# Editing a helical minibinder against NusB

The target was NusB, a transcription antitermination protein from Pseudomonadota. Its binding site was a mostly helical surface, mixing aromatic and aliphatic side chains with polar groups and a few loop residues.

Target sequence: MKTSPRRRAREFAVQALYQCALNGASAVQVAQNIREASDYPRADGELFTALFFGAHDNGGEYMQRIRPLLDRDEKDINPVERAILLMACHELAAMPETPYPVIINEAIEVTKTYGGTDSHKFVNGILDRLAAELRPDDPKRH

Starting binder, 63 residues: LEKVVRRVYQEFAAETDDPEANTKVLFLLFRVLRSMKRELGDGVSEEELERKAREAVERARAQ

Folding the sequences together gives this model.
Amino acid sequence: MKTSPRRRAREFAVQALYQCALNGASAVQVAQNIREASDYPRADGELFTALFFGAHDNGGEYMQRIRPLLDRDEKDINPVERAILLMACHELAAMPETPYPVIINEAIEVTKTYGGTDSHKFVNGILDRLAAELRPDDPKRH
Amino acid sequence: LEKVVRRVYQEFAAETDDPEANTKVLFLLFRVLRSMKRELGDGVSEEELERKAREAVERARAQ
């Protein structure tokens, strides 16, 4: 099965967030560069825009939610892991139409593509706890 | 593997000092990584990734 348009959008959003964090480029400039990619039409552009700008514009707030859940210093988080956590946090907080198990599964798959060997375990642990906080009415935790 | 991409990118950025070019090169390097992971899965080696990443940067410099 090839990568879906929605998963492509999430991969682009992670790349965009990573770029902003790494080199300080403006979100508008980064999005413009990504939209010029030849494979961008295969992605869900509306989802990309919502995830990237939502996570970017609210990143400080989302990191405040994430920081108490970390088992390490925020400065020790891999920049790819940080981008994925911000994106997924925004989707959990602001996009109730996507079920939380889907959000977590998609985040894990993107982590396996771009992250380190154990990154997906770290991301999964954080997102499970975020979902409990942000989606208390959705999941049946039992 | 992301550390390899970051290292190659930072080397390019130190030499070029062009924000637009730097943004495009970083995106290019992520596409190299994604392509190799899709084809080779867990078989991607850091040495092979670094080689392909540097080739992609050189091709981008040549335009």

The binder's first helix lay against target residues including Tyr18, Leu22 and Val80, while its second ran from the target's Asn33, past Gln15, to Thr113 and Tyr114. Every structure here was computed, and every binding outcome was inferred from those models rather than measured. Each variant was built on and compared with the working design, meaning the best one so far.

## 1. Glutamate 20 to leucine

Benchmarked against the starting design, the glutamate 20 to leucine variant ranked far lower for predicted binding. The binder's Glu20, in helix 2, had no steady target contact, yet with leucine the binder could not be placed confidently. The contacts did not explain this.

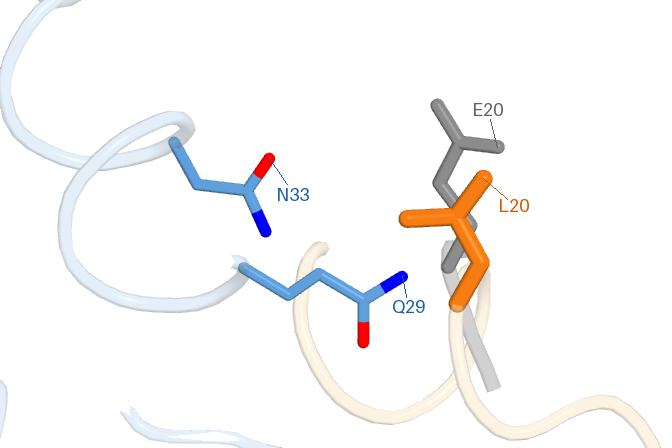
Glutamate 20 to leucine, with the old side chain in gray, the new one in orange, and target Gln29 and Asn33 in blue. Here and below, any dashes link polar atoms that lie close in one sampled model; the description keeps to bonds found in a majority of the models.

## 2. Glutamate 20 to glutamine

When glutamate 20 was changed to glutamine, binding was predicted to stay about the same, and the edit was not kept. Glutamine only grazed the target's Gln29. Since it preserves glutamate's size and polarity, the negative charge appeared dispensable.

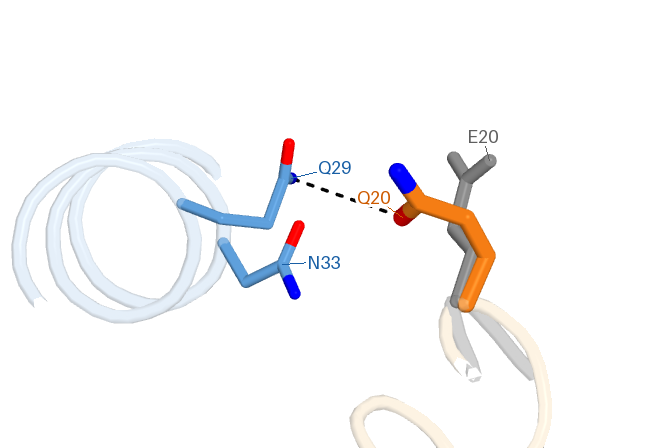
Glutamate 20 to glutamine, with target Gln29 and Asn33.

## 3. Tyrosine 9 to threonine

The computed outcome for tyrosine 9 to threonine was strongly negative for binding. From helix 1, Tyr9 had rested against the target's Leu22 and hydrogen-bonded to its Asn23. The variant had no reliable pose, perhaps because threonine, despite its hydroxyl, was too short to do both jobs.

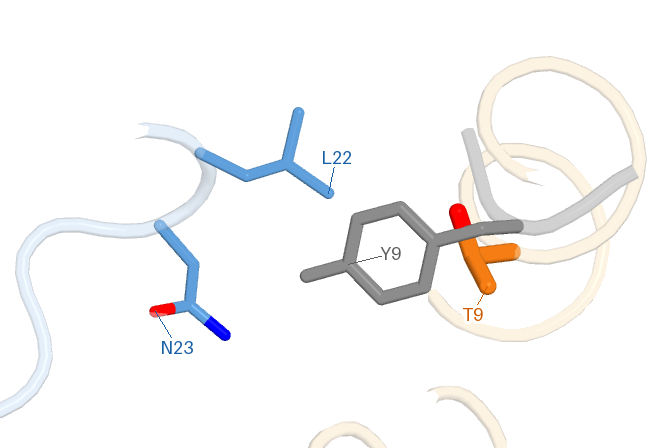
Tyrosine 9 to threonine, with target Leu22 and Asn23.

## 4. Leucine 33 to proline

Edited from leucine 33 to proline, the binder was expected to bind less strongly. Leu33 in helix 2 had leaned on the target's Tyr114, and with proline the docking became uncertain. Proline lacks a backbone amide hydrogen, so it may have disturbed the helix as well as that contact.

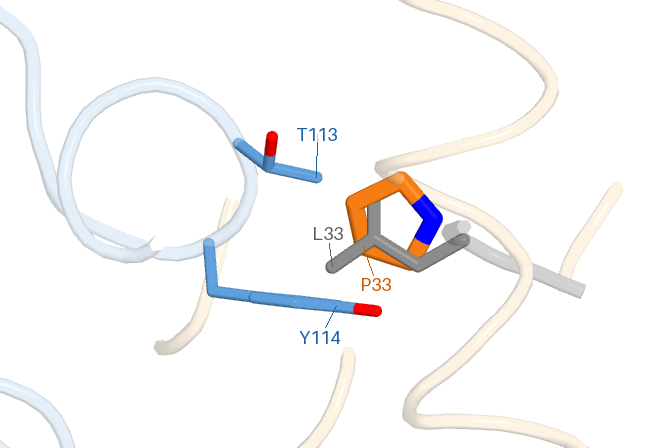
Leucine 33 to proline, with target Thr113 and Tyr114.

## 5. Lysine 37 to arginine

With lysine 37 changed to arginine, predicted affinity increased, and this variant became the working design. Lys37 in helix 2 had simply rested against the target's Thr113. Arginine kept that contact and added hydrogen bonds to the target backbone at Lys112 and Gly115. Both side chains are positive, so the gain probably came from the guanidinium group, which can donate to several carbonyls at once.

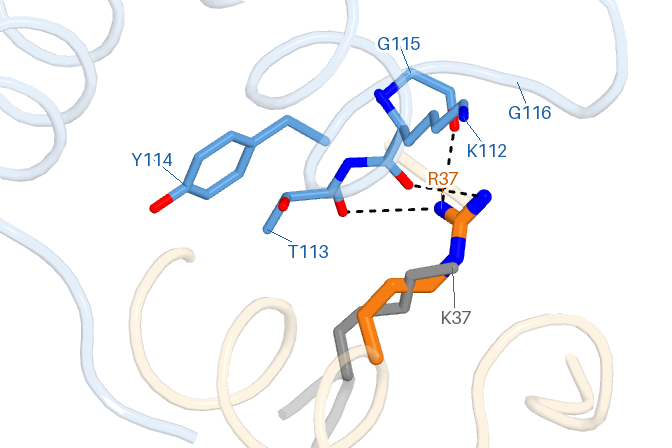
Lysine 37 to arginine, with target Lys112 through Gly116.

## 6. Leucine 26 to alanine

Set against the working design, the leucine 26 to alanine variant ranked lower for predicted binding. Leu26 in helix 2 had nestled among the target's Tyr18, Gln19 and Leu22. Alanine gave no dependable complex, plausibly because its lone methyl left a gap in the middle of the interface.

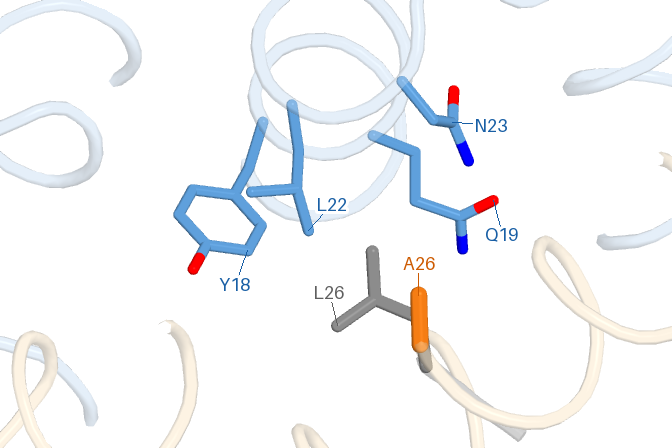
Leucine 26 to alanine, with target Tyr18, Gln19 and Leu22.

## 7. Glutamate 20 to arginine

When glutamate 20 was changed to arginine, modelled binding persisted essentially unchanged, so glutamate stayed. In the working design, Glu20 sat near the target's like-charged Glu36. Arginine removed that pairing but found no steady partner, suggesting that any repulsion had cost little.

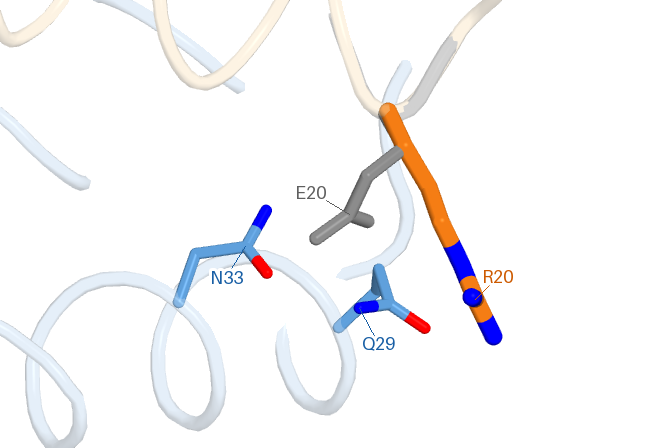
Glutamate 20 to arginine, with target Gln29 and Asn33.

## 8. Arginine 31 to asparagine

Computed against the working design, arginine 31 to asparagine was negative for binding. Arg31 in helix 2 had formed a salt bridge with the target's Asp39, whereas the shorter, neutral asparagine made no lasting contact. The binder's Arg34 also stopped packing against target Glu11, so both losses may have contributed.

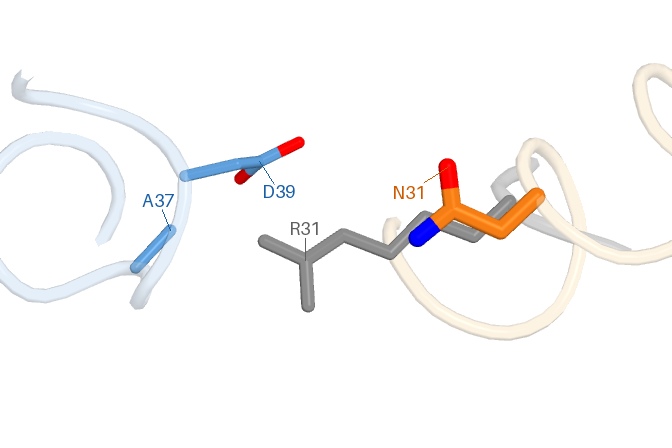
Arginine 31 to asparagine, with target Ala37 and Asp39.

## 9. Leucine 33 to phenylalanine and arginine 37 to alanine

With the edits leucine 33 to phenylalanine and arginine 37 to alanine, the binder was expected to bind less strongly. Phe33 still met the target's Tyr114, but Ala37 lost the hydrogen bonds to the target backbone and only brushed Thr113.

Other contacts shifted too. The binder's Thr23 traded target Asn33 for Asn23, and its Arg38 gained a salt bridge to target Glu11. Binder Arg34 gained one to target Asp39 while losing its Thr3 hydrogen bond and Glu11 packing. Losing Arg37 was a plausible cause of the decline, but neither edit was tested alone.

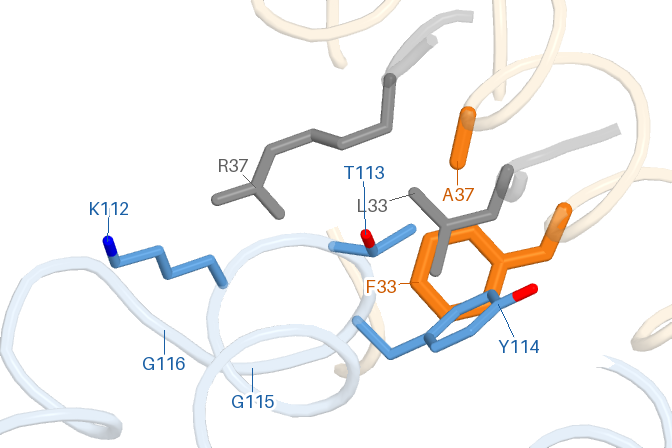
Leucine 33 to phenylalanine and arginine 37 to alanine, with target Lys112 through Gly116.

## 10. Glutamate 20 to lysine

For glutamate 20 to lysine, predicted affinity roughly matched the working design, which was retained. Lys20 formed a salt bridge with target Glu36, and the binder's Thr23 gained hydrogen bonds to target Gln19 and Asn33. Such polar contacts may only have repaid the cost of shedding water.

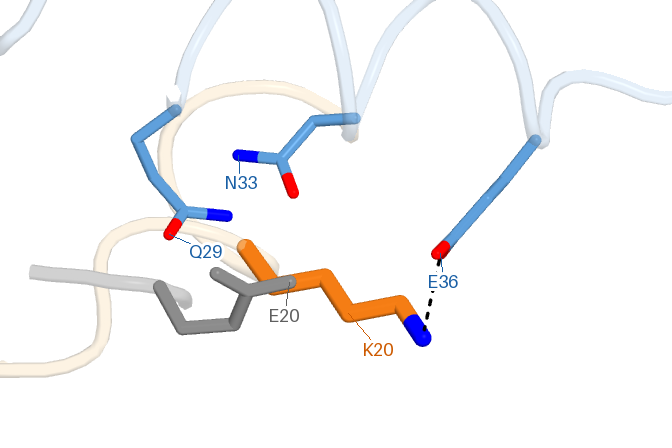
Glutamate 20 to lysine, with target Gln29, Asn33 and Glu36.

## 11. Glutamate 2 to leucine

Compared with the working design, the glutamate 2 to leucine variant ranked far lower for predicted binding. Glu2 in helix 1 had hydrogen-bonded to the target's Tyr18 and Asn78 while lying against Tyr18, Pro79 and Val80. Leucine yielded no trustworthy placement, suggesting that nonpolar bulk could not replace those bonds.

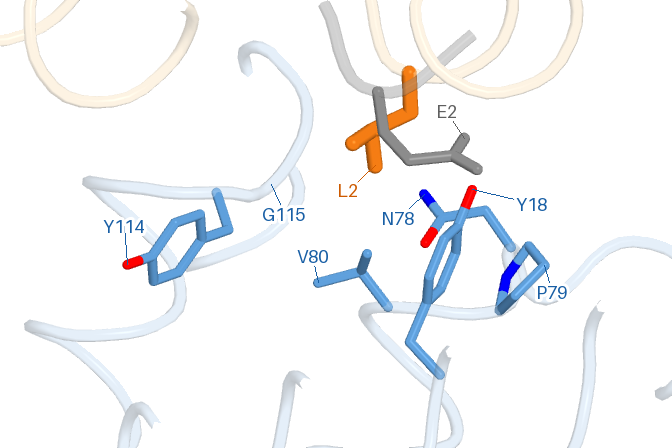
Glutamate 2 to leucine, with target Tyr18, Asn78, Pro79 and Val80.

## 12. Leucine 26 to phenylalanine

When leucine 26 was changed to phenylalanine, binding was predicted to weaken sharply. Leucine's fit against target Tyr18, Gln19 and Leu22 gave way to an uncertain pose. The rigid ring was probably too bulky, which, together with the alanine result, pointed to a space suited to a medium-sized side chain.

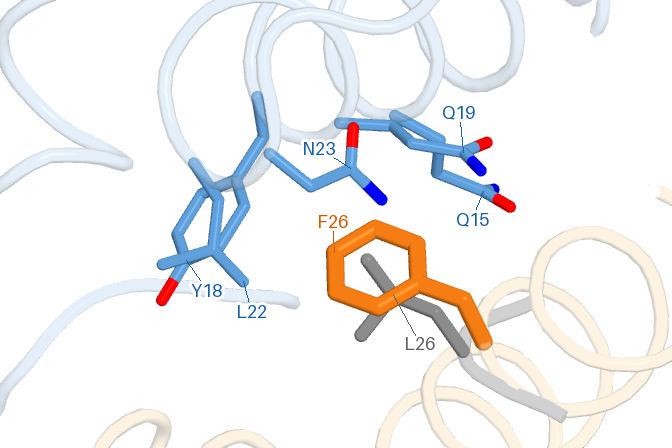
Leucine 26 to phenylalanine, with target Gln15, Tyr18, Gln19 and Leu22.

## 13. Tyrosine 9 to glutamine and arginine 37 to glutamine

The computed effect of tyrosine 9 to glutamine plus arginine 37 to glutamine was strongly negative for binding. The edits removed both the ring beside target Leu22 and the guanidinium that reached target Lys112 and Gly115. No convincing complex emerged, and either edit, or both, could have been responsible.

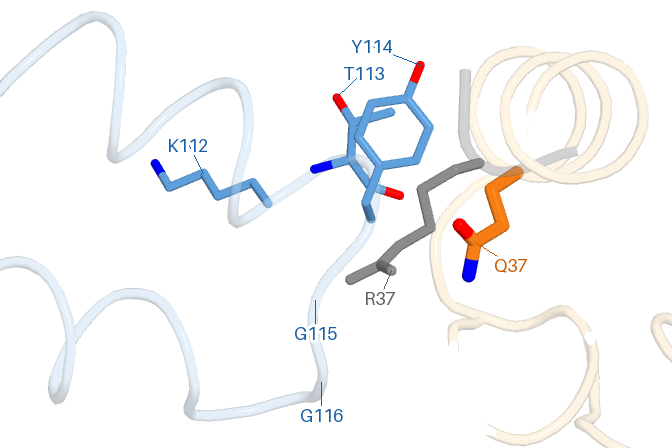
Arginine 37 to glutamine, with the variant laid onto the earlier design's pose beside target Lys112 through Gly116.

## 14. Glutamate 2 to arginine

Edited from glutamate 2 to arginine, the binder was expected to bind far less strongly, and its position on the target was unresolved. Glutamate could accept hydrogen bonds from target Tyr18 and Asn78, whereas arginine is a longer, positive donor. As with leucine, the missing acceptor was a likely explanation.

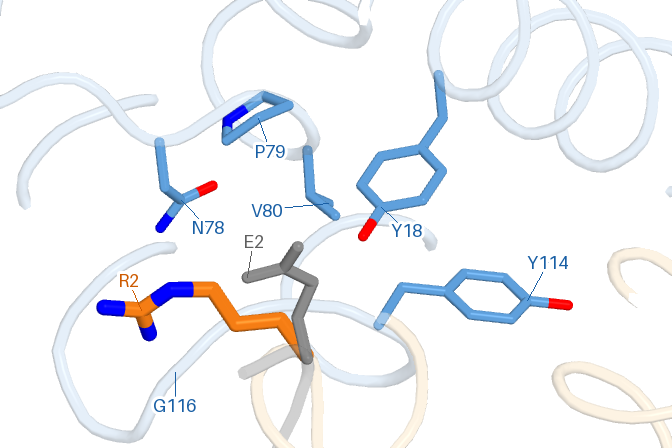
Glutamate 2 to arginine, with target Tyr18, Asn78, Pro79 and Val80.

## 15. Arginine 37 to aspartate

With arginine 37 changed to aspartate, predicted affinity decreased greatly. Arginine had bonded to the target backbone at Lys112 and Gly115, while aspartate left the binder without a settled pose. A short, negative side chain was presumably a poor partner for carbonyl oxygens.

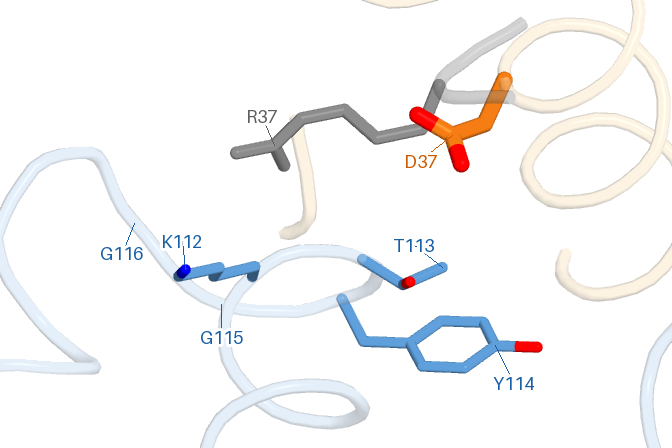
Arginine 37 to aspartate, with target Lys112 through Gly116.

## 16. Arginine 6 to isoleucine

Benchmarked against the working design, the arginine 6 to isoleucine variant ranked far lower for predicted binding. Arg6 in helix 1 had lain against the target's Leu22 and Pro79, and the variant could not be docked reliably. Although both partners are nonpolar, the shorter, branched isoleucine may have lacked the reach to span them.

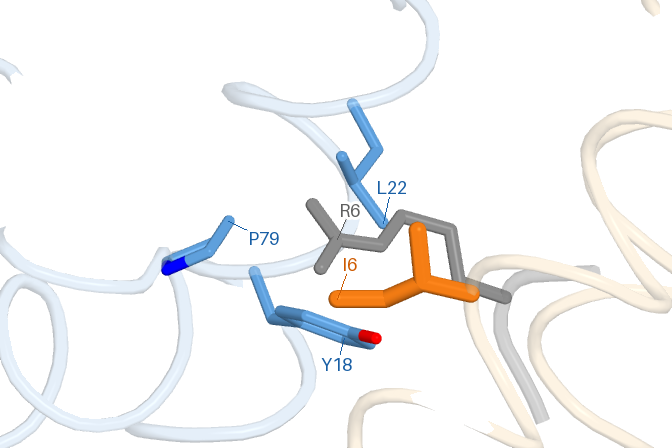
Arginine 6 to isoleucine, with target Tyr18, Leu22 and Pro79.

## 17. Glutamate 20 to glycine and phenylalanine 30 to glutamate

When glutamate 20 to glycine and phenylalanine 30 to glutamate were applied, modelled binding weakened greatly. Glu20 had merely been near target Glu36, but Phe30 in helix 2 had sat among the target's Gln15, Tyr18, Val80 and Tyr114. No credible pose remained. A charge in that largely nonpolar patch was probably costly, though glycine could also have loosened the helix, and the two effects were not separated.

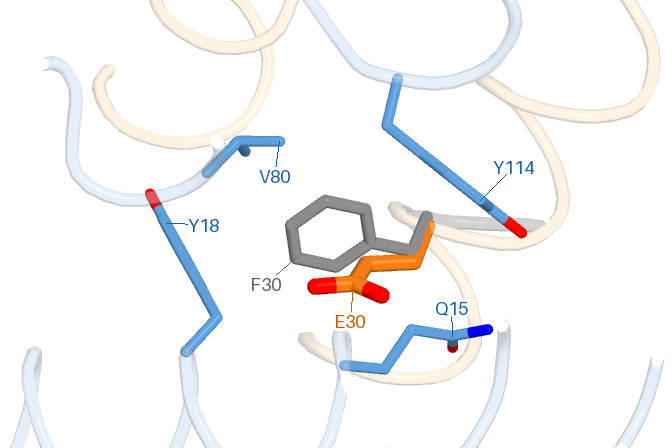
Phenylalanine 30 to glutamate, with the variant laid onto the earlier design's pose beside target Gln15, Tyr18, Val80 and Tyr114.

## 18. Phenylalanine 27 to leucine

Computed against the working design, phenylalanine 27 to leucine was strongly positive for binding, and the edit was carried forward. Phe27 in helix 2 had contacted the target's Gln15, Gln19, Val30 and Ile34, whereas leucine settled against Phe12, Gln15 and Ile34.

The binder's Tyr9 gained a hydrogen bond to target Gln19, and target Asn33 picked up a hydrogen bond from the backbone of binder Pro19 and packing from Glu20. Binder Arg34 and Arg37 lost their packing against target Glu11 and Thr113, respectively. The smaller side chain may have let the start of helix 2 seat more closely.

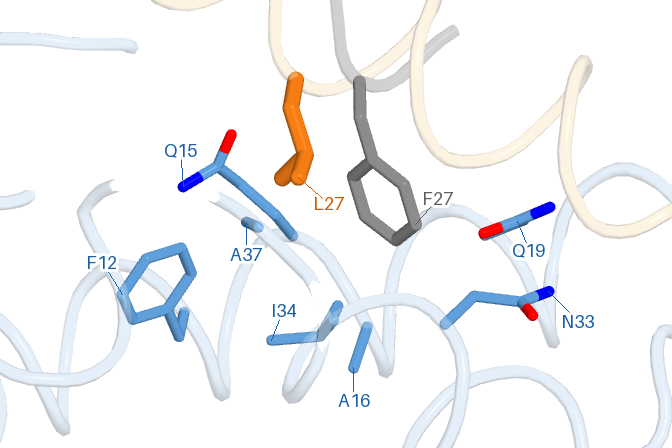
Phenylalanine 27 to leucine, with target Phe12, Gln15, Gln19, Asn33 and Ile34.

## 19. Glutamine 10 to leucine and arginine 34 to lysine

With the edits glutamine 10 to leucine and arginine 34 to lysine, the binder was expected to bind more strongly, and both were kept. Gln10 in helix 1 had hardly reached the target's Leu22, while leucine packed against it. In helix 2, Lys34 preserved arginine's contacts with target Thr3, Glu11 and Thr113, including the salt bridge, and added packing against Glu11. Either edit could have supplied the gain.

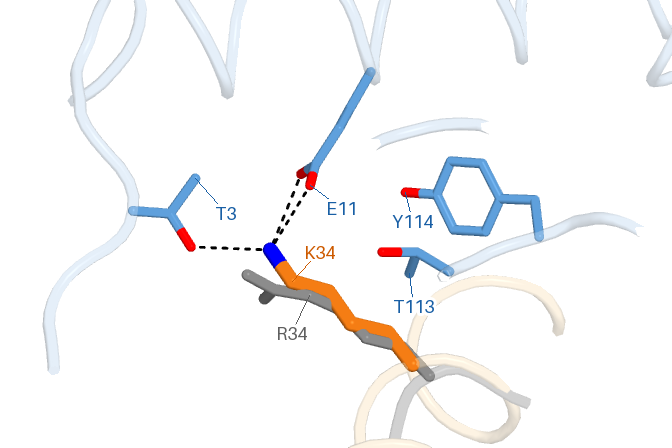
Arginine 34 to lysine, with target Thr3, Glu11, Thr113 and Tyr114.

## The final design and what NusB wanted

The best design was variant 19, which ranked far above the start for predicted binding and had a confidently modelled interface. It carried glutamine 10 to leucine, phenylalanine 27 to leucine, arginine 34 to lysine and lysine 37 to arginine.

Final sequence: LEKVVRRVYLEFAAETDDPEANTKVLLLLFRVLKSMRRELGDGVSEEELERKAREAVERARAQ

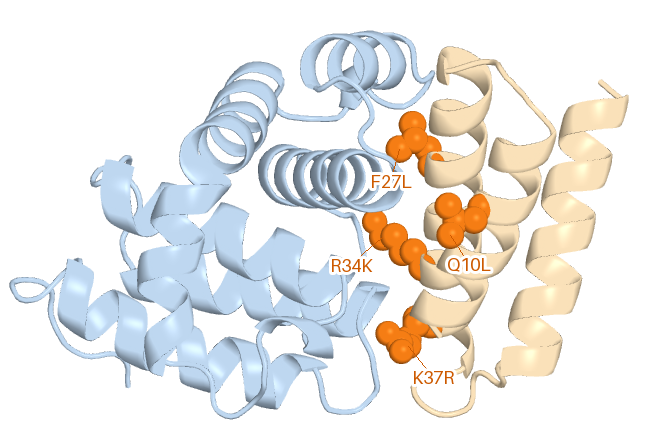
The whole final complex, with the target in pale blue, the binder in pale orange and the side chains that differ from the start as orange spheres.

The predictions favored a well-fitted nonpolar strip on the binder's helix 2. Leucine did better than either alanine or phenylalanine at position 26, beside target Tyr18, and much better than phenylalanine at 27, beside target Phe12 and Ile34. The binder's Phe30 and Leu33 continued the strip onto target Tyr114.

On helix 1, they favored glutamate at 2 to accept hydrogen bonds, a long arginine at 6 and tyrosine at 9. Leucine at 10 added cover for target Leu22, though it was only tested together with lysine at 34.

Positive side chains suited the edge of the site, with binder Arg31 facing target Asp39, Lys34 facing Glu11, and Arg37 donating to the target backbone around Lys112 and Gly115. Binder position 20 tolerated long polar residues of either charge or none, but not leucine. The models also argued against proline within helix 2, shortening the side chains at 6, 9 or 31, reversing the charge at 2 or 37 and, less certainly, putting a charge at 30.